# Designing a minibinder against a HicA toxin

Our target is a HicA-family addiction module toxin from Microbacteriaceae.

Target sequence: MVKEVKQREVERVLAAEGWILARTKGGHNVWKSPDGESLAIPTHGTVSPGVVRQVLKRVPGAPERWR

Starting binder: SRLFRRFVRRLVRVVEKYVSDRAGRRRALRAAGSVSEAASPGYVVYLILDAVEKYLSDRDWNKLVREFSQAAEDYMAANQ

The predicted pose of the binder on its target:
Amino acid sequence: MVKEVKQREVERVLAAEGWILARTKGGHNVWKSPDGESLAIPTHGTVSPGVVRQVLKRVPGAPERWR
Amino acid sequence: SRLFRRFVRRLVRVVEKYVSDRAGRRRALRAAGSVSEAASPGYVVYLILDAVEKYLSDRDWNKLVREFSQAAEDYMAANQ
């Protein structure tokens, strides 16, 4: 069962996995992978389980504890 | 290389812009001194972010991450 995660924790993981913040739009930080995939991370301090699930799906190195 | 050192110095300057706390600045300098040019630019960014996270408001976090990412992008473009 996926739980919400703090924004900073998600973004640290994205950085560690080689993603780069490409732009900010509509209250979100849009991160790009080296392969050109995009993920939008909310900037309110916490990231909903739905968004965390997308990170887990697309970022193989994301922590197992988020599941 | 000269480009890599410039990149790391730019990250430190961004830290100094947003982090006024002396301990936070020392942690950033320590992380910057330990980075390897062999590491990916994203991983270098991660190491310094991890060092300074506790010293930033959410607003400043968002601004600092944006500037860090621009520095990494500029470095990758110059290093091609």

Every structure and binding outcome here comes from computation rather than experiment.

## 1. A38K, E53D, S69N

We begin with three binder residues. Ala38 has no steady contact, Glu53 engages target Arg8 and Arg12, and Ser69 hydrogen-bonds to target Leu21's backbone.

Together, the mutations are predicted to render the binder far less sticky, so the start remains our incumbent, the best design so far. No reliable complex emerges to tell us why.

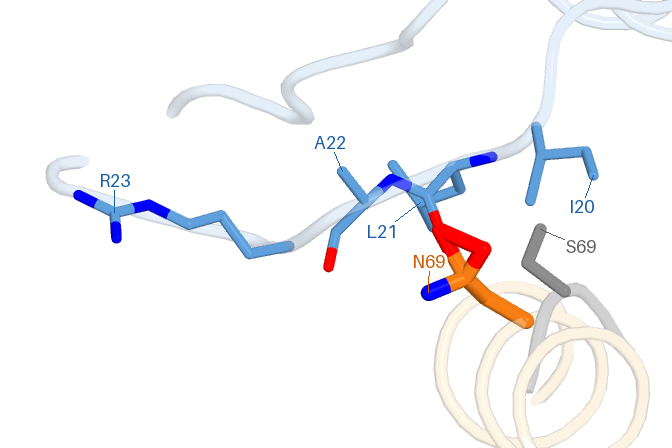
S69N near target Ile20, Leu21, Ala22 and Arg23, with the old side chain gray, the new orange and the target blue. Only one of the repeated predictions is pictured each time, with dashes for its possible hydrogen bonds; the text follows the consensus of the predictions, so the two can differ.

## 2. E53D, E73M

Next we shorten Glu53, which salt-bridges target Arg12, and replace Glu73, which has no steady partner.

The predicted consequence for complex formation is a gain, and both mutations carry forward. Asp53 salt-bridges both target Arg8 and Arg12, Met73 rests on target Ala22, and binder Met76 meets target Ile20. Better charge pairing, added nonpolar contact or both could be responsible.

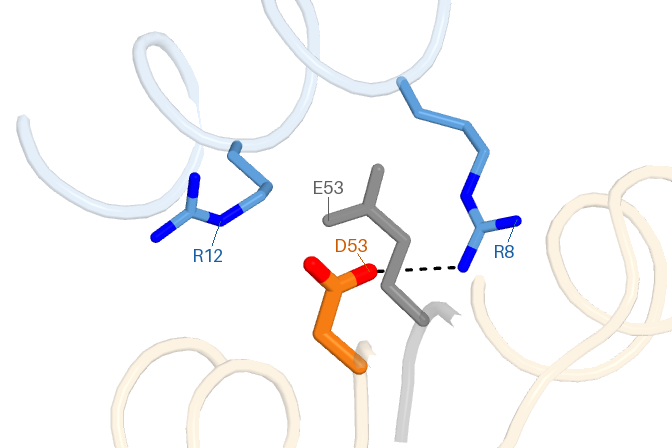
E53D beside target Arg8 and Arg12.

## 3. R6A, A39E, F68L

Binder Arg6 sits in helix 1, Ala39 in a loop and Phe68 in helix 4. None steadily touches the target.

Benchmarked against the incumbent, this candidate ranks far higher for predicted binding, and we keep all three. The new residues make no steady contacts either, although binder Met73 now reaches target Ile20. The effect may be indirect, and we cannot credit any single mutation.

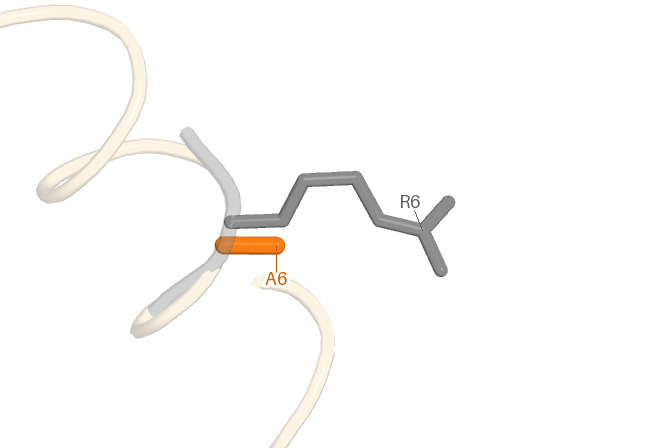
R6A, with no target residue close enough to draw.

## 4. Y43D, Y46L, S57W

In helix 3, Tyr43 leans on target Ala16, and Tyr46 on target Ala15 and Ala16. The binder's loop residue Ser57 grazes target Arg8.

This set is a large predicted loss for binding, and we drop it. Leu46 and Trp57 keep their predecessors' contacts, but Asp43 loses target Ala16. Trading an aromatic ring for a charge beside a nonpolar patch is one plausible cost.

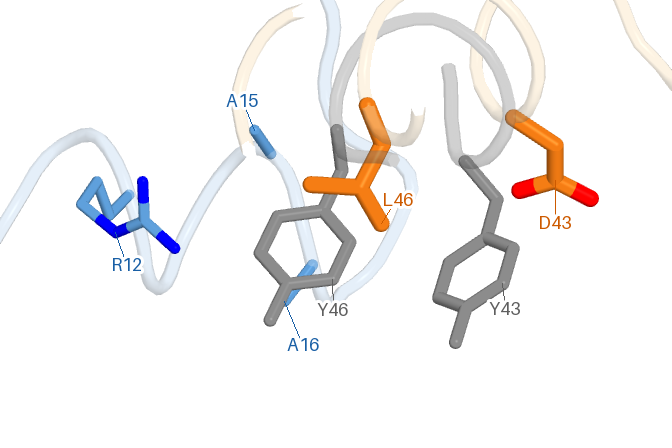
Y46L and Y43D facing target Arg12, Ala15 and Ala16.

## 5. R66Y, A72I

Over in helix 4, Arg66 hydrogen-bonds to target Thr24, while Ala72 just brushes target Ile20.

In this candidate, the binder's modelled hold is much weaker, so the incumbent stays. Ile72 settles against target Ile20, but Tyr66 lacks the hydrogen bond and binder Met73 loses target Ala22. Perhaps the bulkier isoleucine displaces its neighbor, though this pair alone cannot tell us.

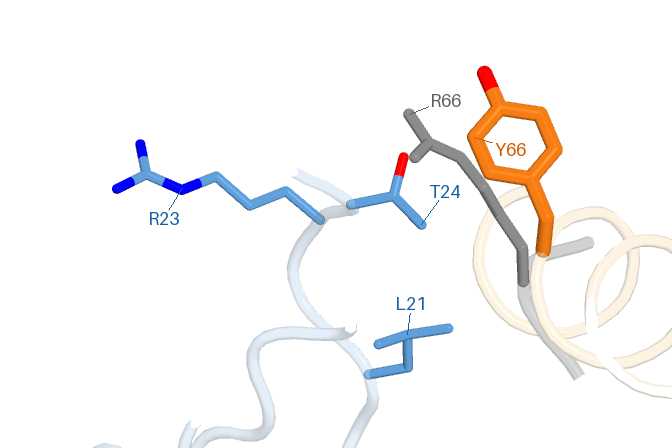
R66Y near target Leu21, Arg23 and Thr24.

## 6. L56H, W61Y, V65Y

Binder Leu56 hydrogen-bonds through its backbone to target Arg8. Trp61 lies against target Arg8, Glu11 and Arg12, hydrogen-bonding to the glutamate, and Val65 touches target Leu21 and Trp31.

These mutations are predicted to leave the binder far less sticky, and we discard them. There is no trustworthy bound structure, but tyrosine may be too small to replace tryptophan and too large to replace valine.

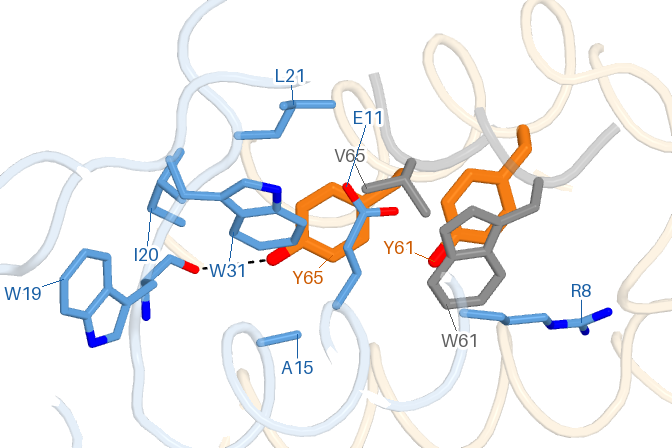
V65Y and W61Y with target residues including Arg8, Glu11, Leu21 and Trp31.

## 7. M73P

Now we put proline in place of Met73, which covers target Ile20 and Ala22.

For complex formation, the computed result is a large loss, so methionine stays. The candidate cannot be placed confidently on the target. Proline lacks the backbone hydrogen that a helix uses for bonding, so it probably disturbs helix 4.

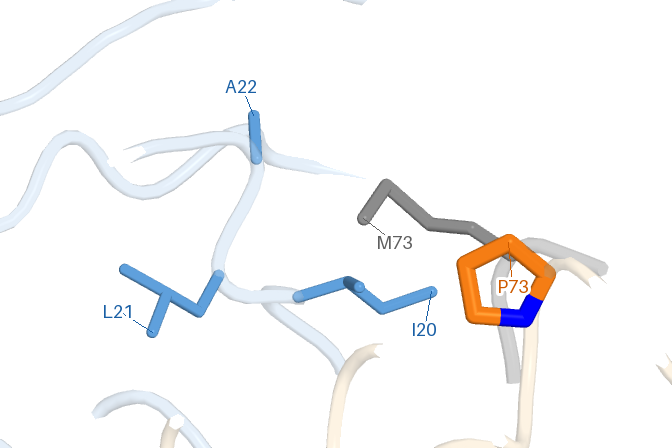
M73P beside target Ile20, Leu21 and Ala22.

## 8. M73L

What about leucine for that same methionine, over target Ile20 and Ala22?

Against the incumbent, M73L ranks higher for predicted binding and carries forward. Leu73 keeps both contacts, binder Asn62 gains a hydrogen bond to target Thr43's backbone, and binder Arg66 settles against target Leu21. The less flexible leucine may seat the helix better.

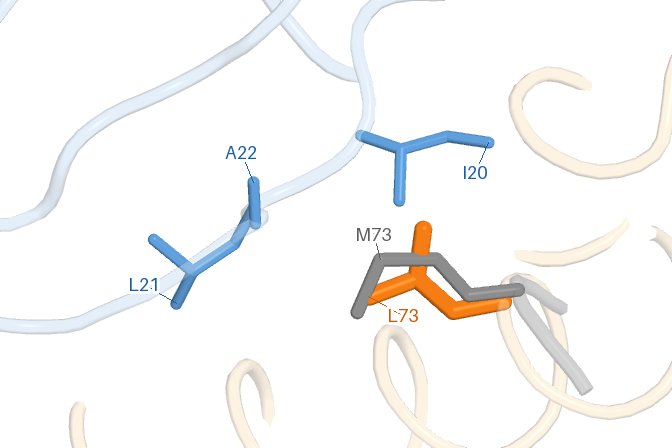
M73L beside target Ile20, Leu21 and Ala22.

## 9. R66M

In our new incumbent, Arg66 touches target Leu21 and hydrogen-bonds to its backbone.

R66M is predicted to be roughly binding-neutral, so we keep arginine. Met66 gives up the hydrogen bond but lies along target Leu21, Arg23 and Thr24, and that broader contact may compensate.

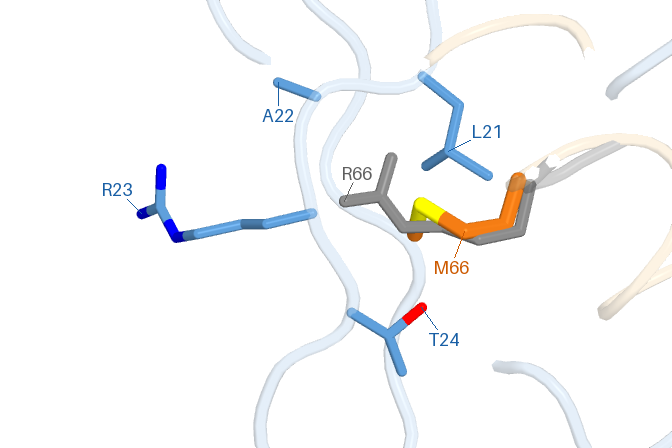
R66M alongside target Leu21, Ala22, Arg23 and Thr24.

## 10. D53S, R66M

We again replace Arg66 at target Leu21, and also change Asp53, which salt-bridges target Arg8 and Arg12.

The binder's predicted hold is weaker, and neither mutation is kept. Met66 behaves as before, while Ser53 retains the backbone hydrogen bond to target Arg8 but loses both salt bridges. Since R66M alone changes little, the missing negative charge is the likely cause.

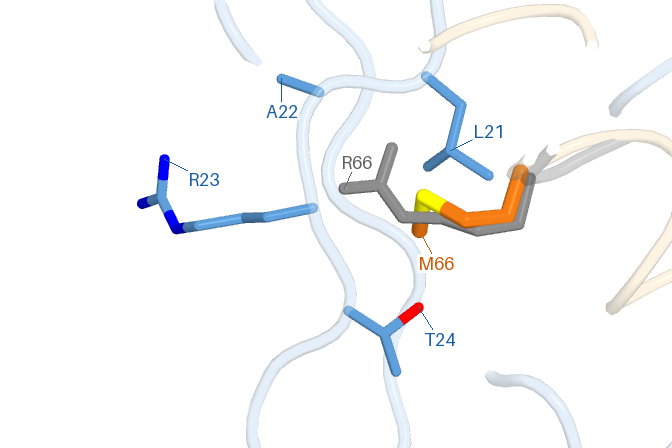
R66M in this candidate, near target Leu21 through Thr24.

## 11. E39A, D53E, L73E

Here three binder positions return to their starting residues. Glu39 has no steady contact, Asp53 pairs with target Arg8 and Arg12, and Leu73 covers target Ile20 and Ala22.

The reversions make the binder less sticky in the prediction, so the incumbent stands. Glu53 salt-bridges only target Arg12, Glu73 loses target Ala22, and binder Trp61 packs less extensively. Any of these losses could contribute.

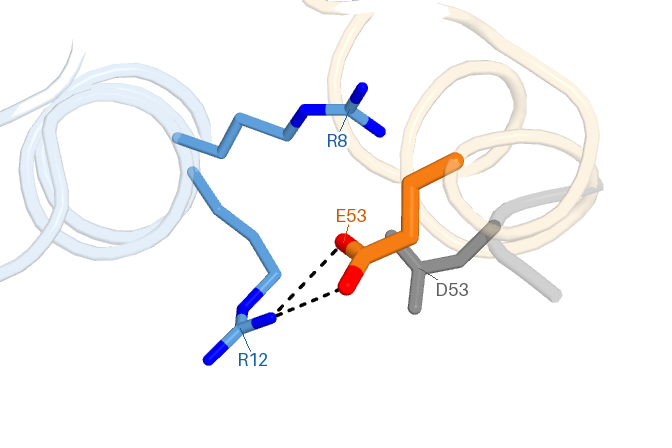
D53E beside target Arg8 and Arg12.

## 12. R66Y

This time tyrosine alone replaces Arg66, the binder residue hydrogen-bonded to target Leu21's backbone.

The predicted consequence for complex formation is essentially no difference, and arginine stays. Tyr66 still rests on target Leu21, which may be enough. That casts suspicion on A72I in candidate 5, although the incumbent then had Met73.

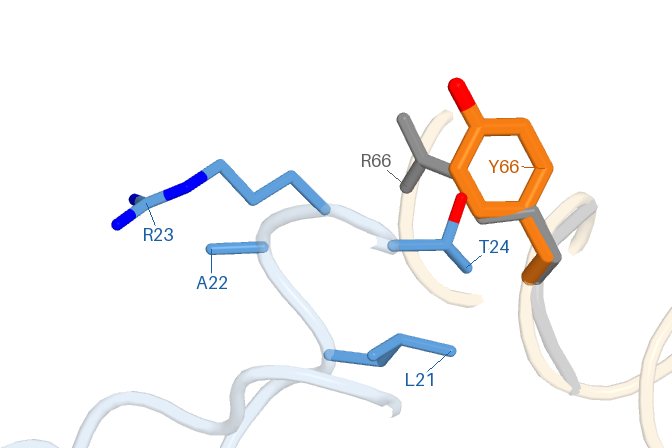
R66Y alongside target Leu21, Ala22, Arg23 and Thr24.

## 13. S69N

One helical turn along, binder Ser69 also touches target Leu21 and hydrogen-bonds to its backbone.

Compared with the incumbent, S69N ranks about equally for predicted binding and is not adopted. Asn69 preserves both interactions and adds target Ile20, perhaps offsetting losses such as binder Asn62's bond to target Asn29. Looking back, A38K becomes a suspect in candidate 1, though we have not seen it alone.

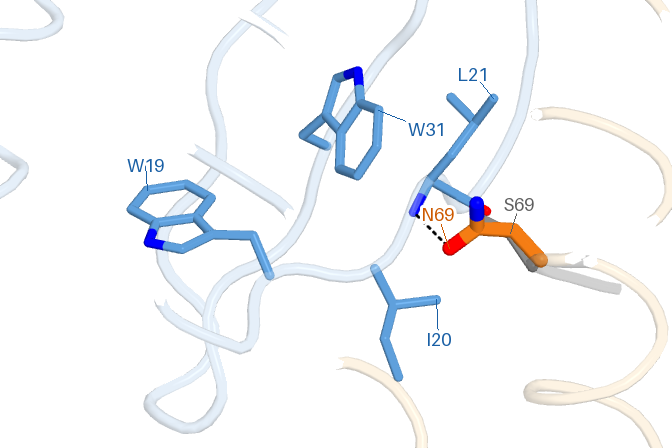
S69N among target Trp19, Ile20, Leu21 and Trp31.

## 14. L49F, S69V

Binder Leu49, in helix 3, only skims target Ala15. We enlarge it and swap Ser69, with its bond to target Leu21, for valine.

The pair is a large loss for predicted binding and is set aside, with no dependable complex to inspect. Valine's side chain cannot hydrogen-bond and phenylalanine may crowd its surroundings, but we cannot separate those explanations.

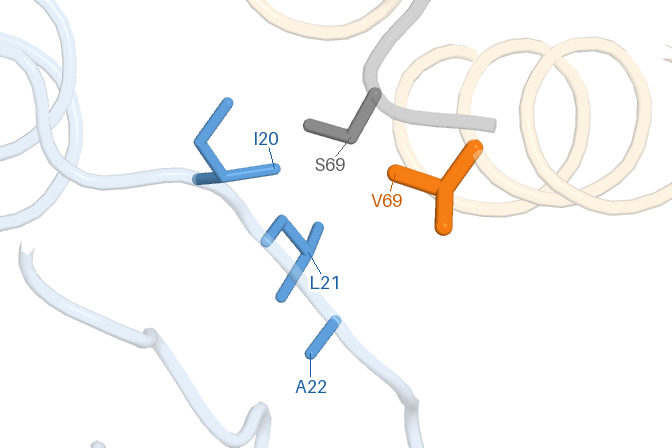
S69V near target Ile20, Leu21 and Ala22.

## 15. D21S

Asp21 sits in a binder loop, without steady target contact.

With D21S, the binder's computed hold is about unchanged, and we keep the incumbent. Ser21 finds no steady partner either, which probably explains the indifference.

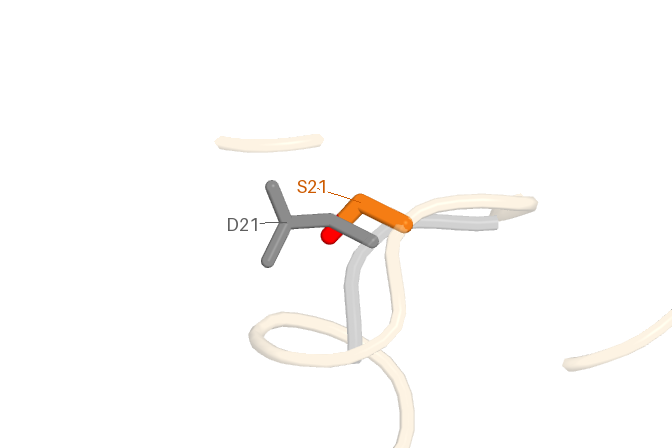
D21S, with no target residue close enough to draw.

## 16. D53E, L68F, L73E

We revert binder Asp53, at target Arg8 and Arg12, and Leu73, at target Ile20 and Ala22, along with binder Leu68, which has no steady contact.

These mutations are predicted to render the binder far less sticky, so we reject them. Glu53 loses the salt bridge to target Arg8, and neither Phe68 nor Glu73 steadily touches the target. The drop exceeds that of candidate 11, hinting that Leu68 helps indirectly, perhaps through the binder's own packing.

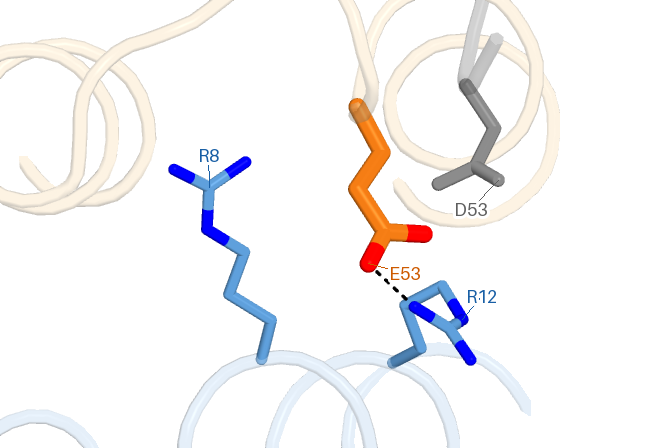
D53E in this candidate, with target Arg8 and Arg12.

## What this target wants

Our best design is candidate 8, carrying R6A, A39E, E53D, F68L and E73L. Its predicted binding is far better than the start's, and its interface is modelled with confidence.

Final binder: SRLFRAFVRRLVRVVEKYVSDRAGRRRALRAAGSVSEAESPGYVVYLILDAVDKYLSDRDWNKLVRELSQAALDYMAANQ

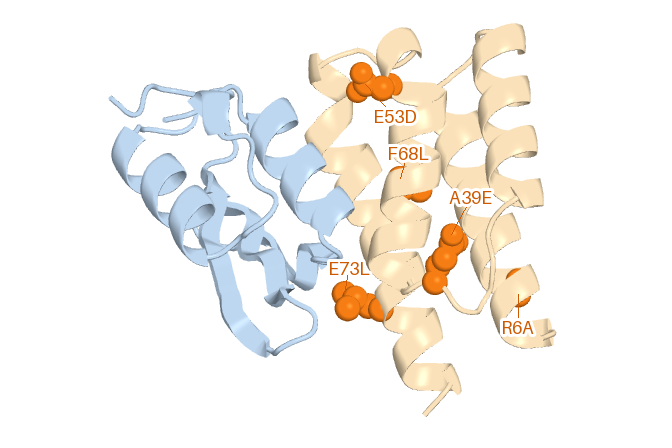
The final complex, with the target pale blue, the binder pale orange and side chains that differ from the start as orange spheres.

So what do the predictions favor? Facing target Arg8 and Arg12, they favor negative charge: binder Asp53 bridges both, and binder Asp58 adds a bridge to the first. Over target Ile20 and Ala22, they favor a nonpolar, helix-friendly side chain at binder position 73, with leucine ahead of methionine.

They also support keeping the binder's aromatic Tyr43, Tyr46 and Trp61 against the target helix, and compact Val65 against target Leu21 and Trp31, though we only see these changed in groups. Binder Asn62 supplies hydrogen bonds. Beside target Leu21, binder position 69 accepts hydrogen-bonding serine or asparagine, while position 66 tolerates arginine, methionine or tyrosine.

The predictions argue against proline at binder position 73 and, less directly, against glutamate there, losing the charge at 53 or adding bulk at 72. And they favor keeping binder Ala6, Glu39 and Leu68 together, a reminder that residues without steady target contact can still matter.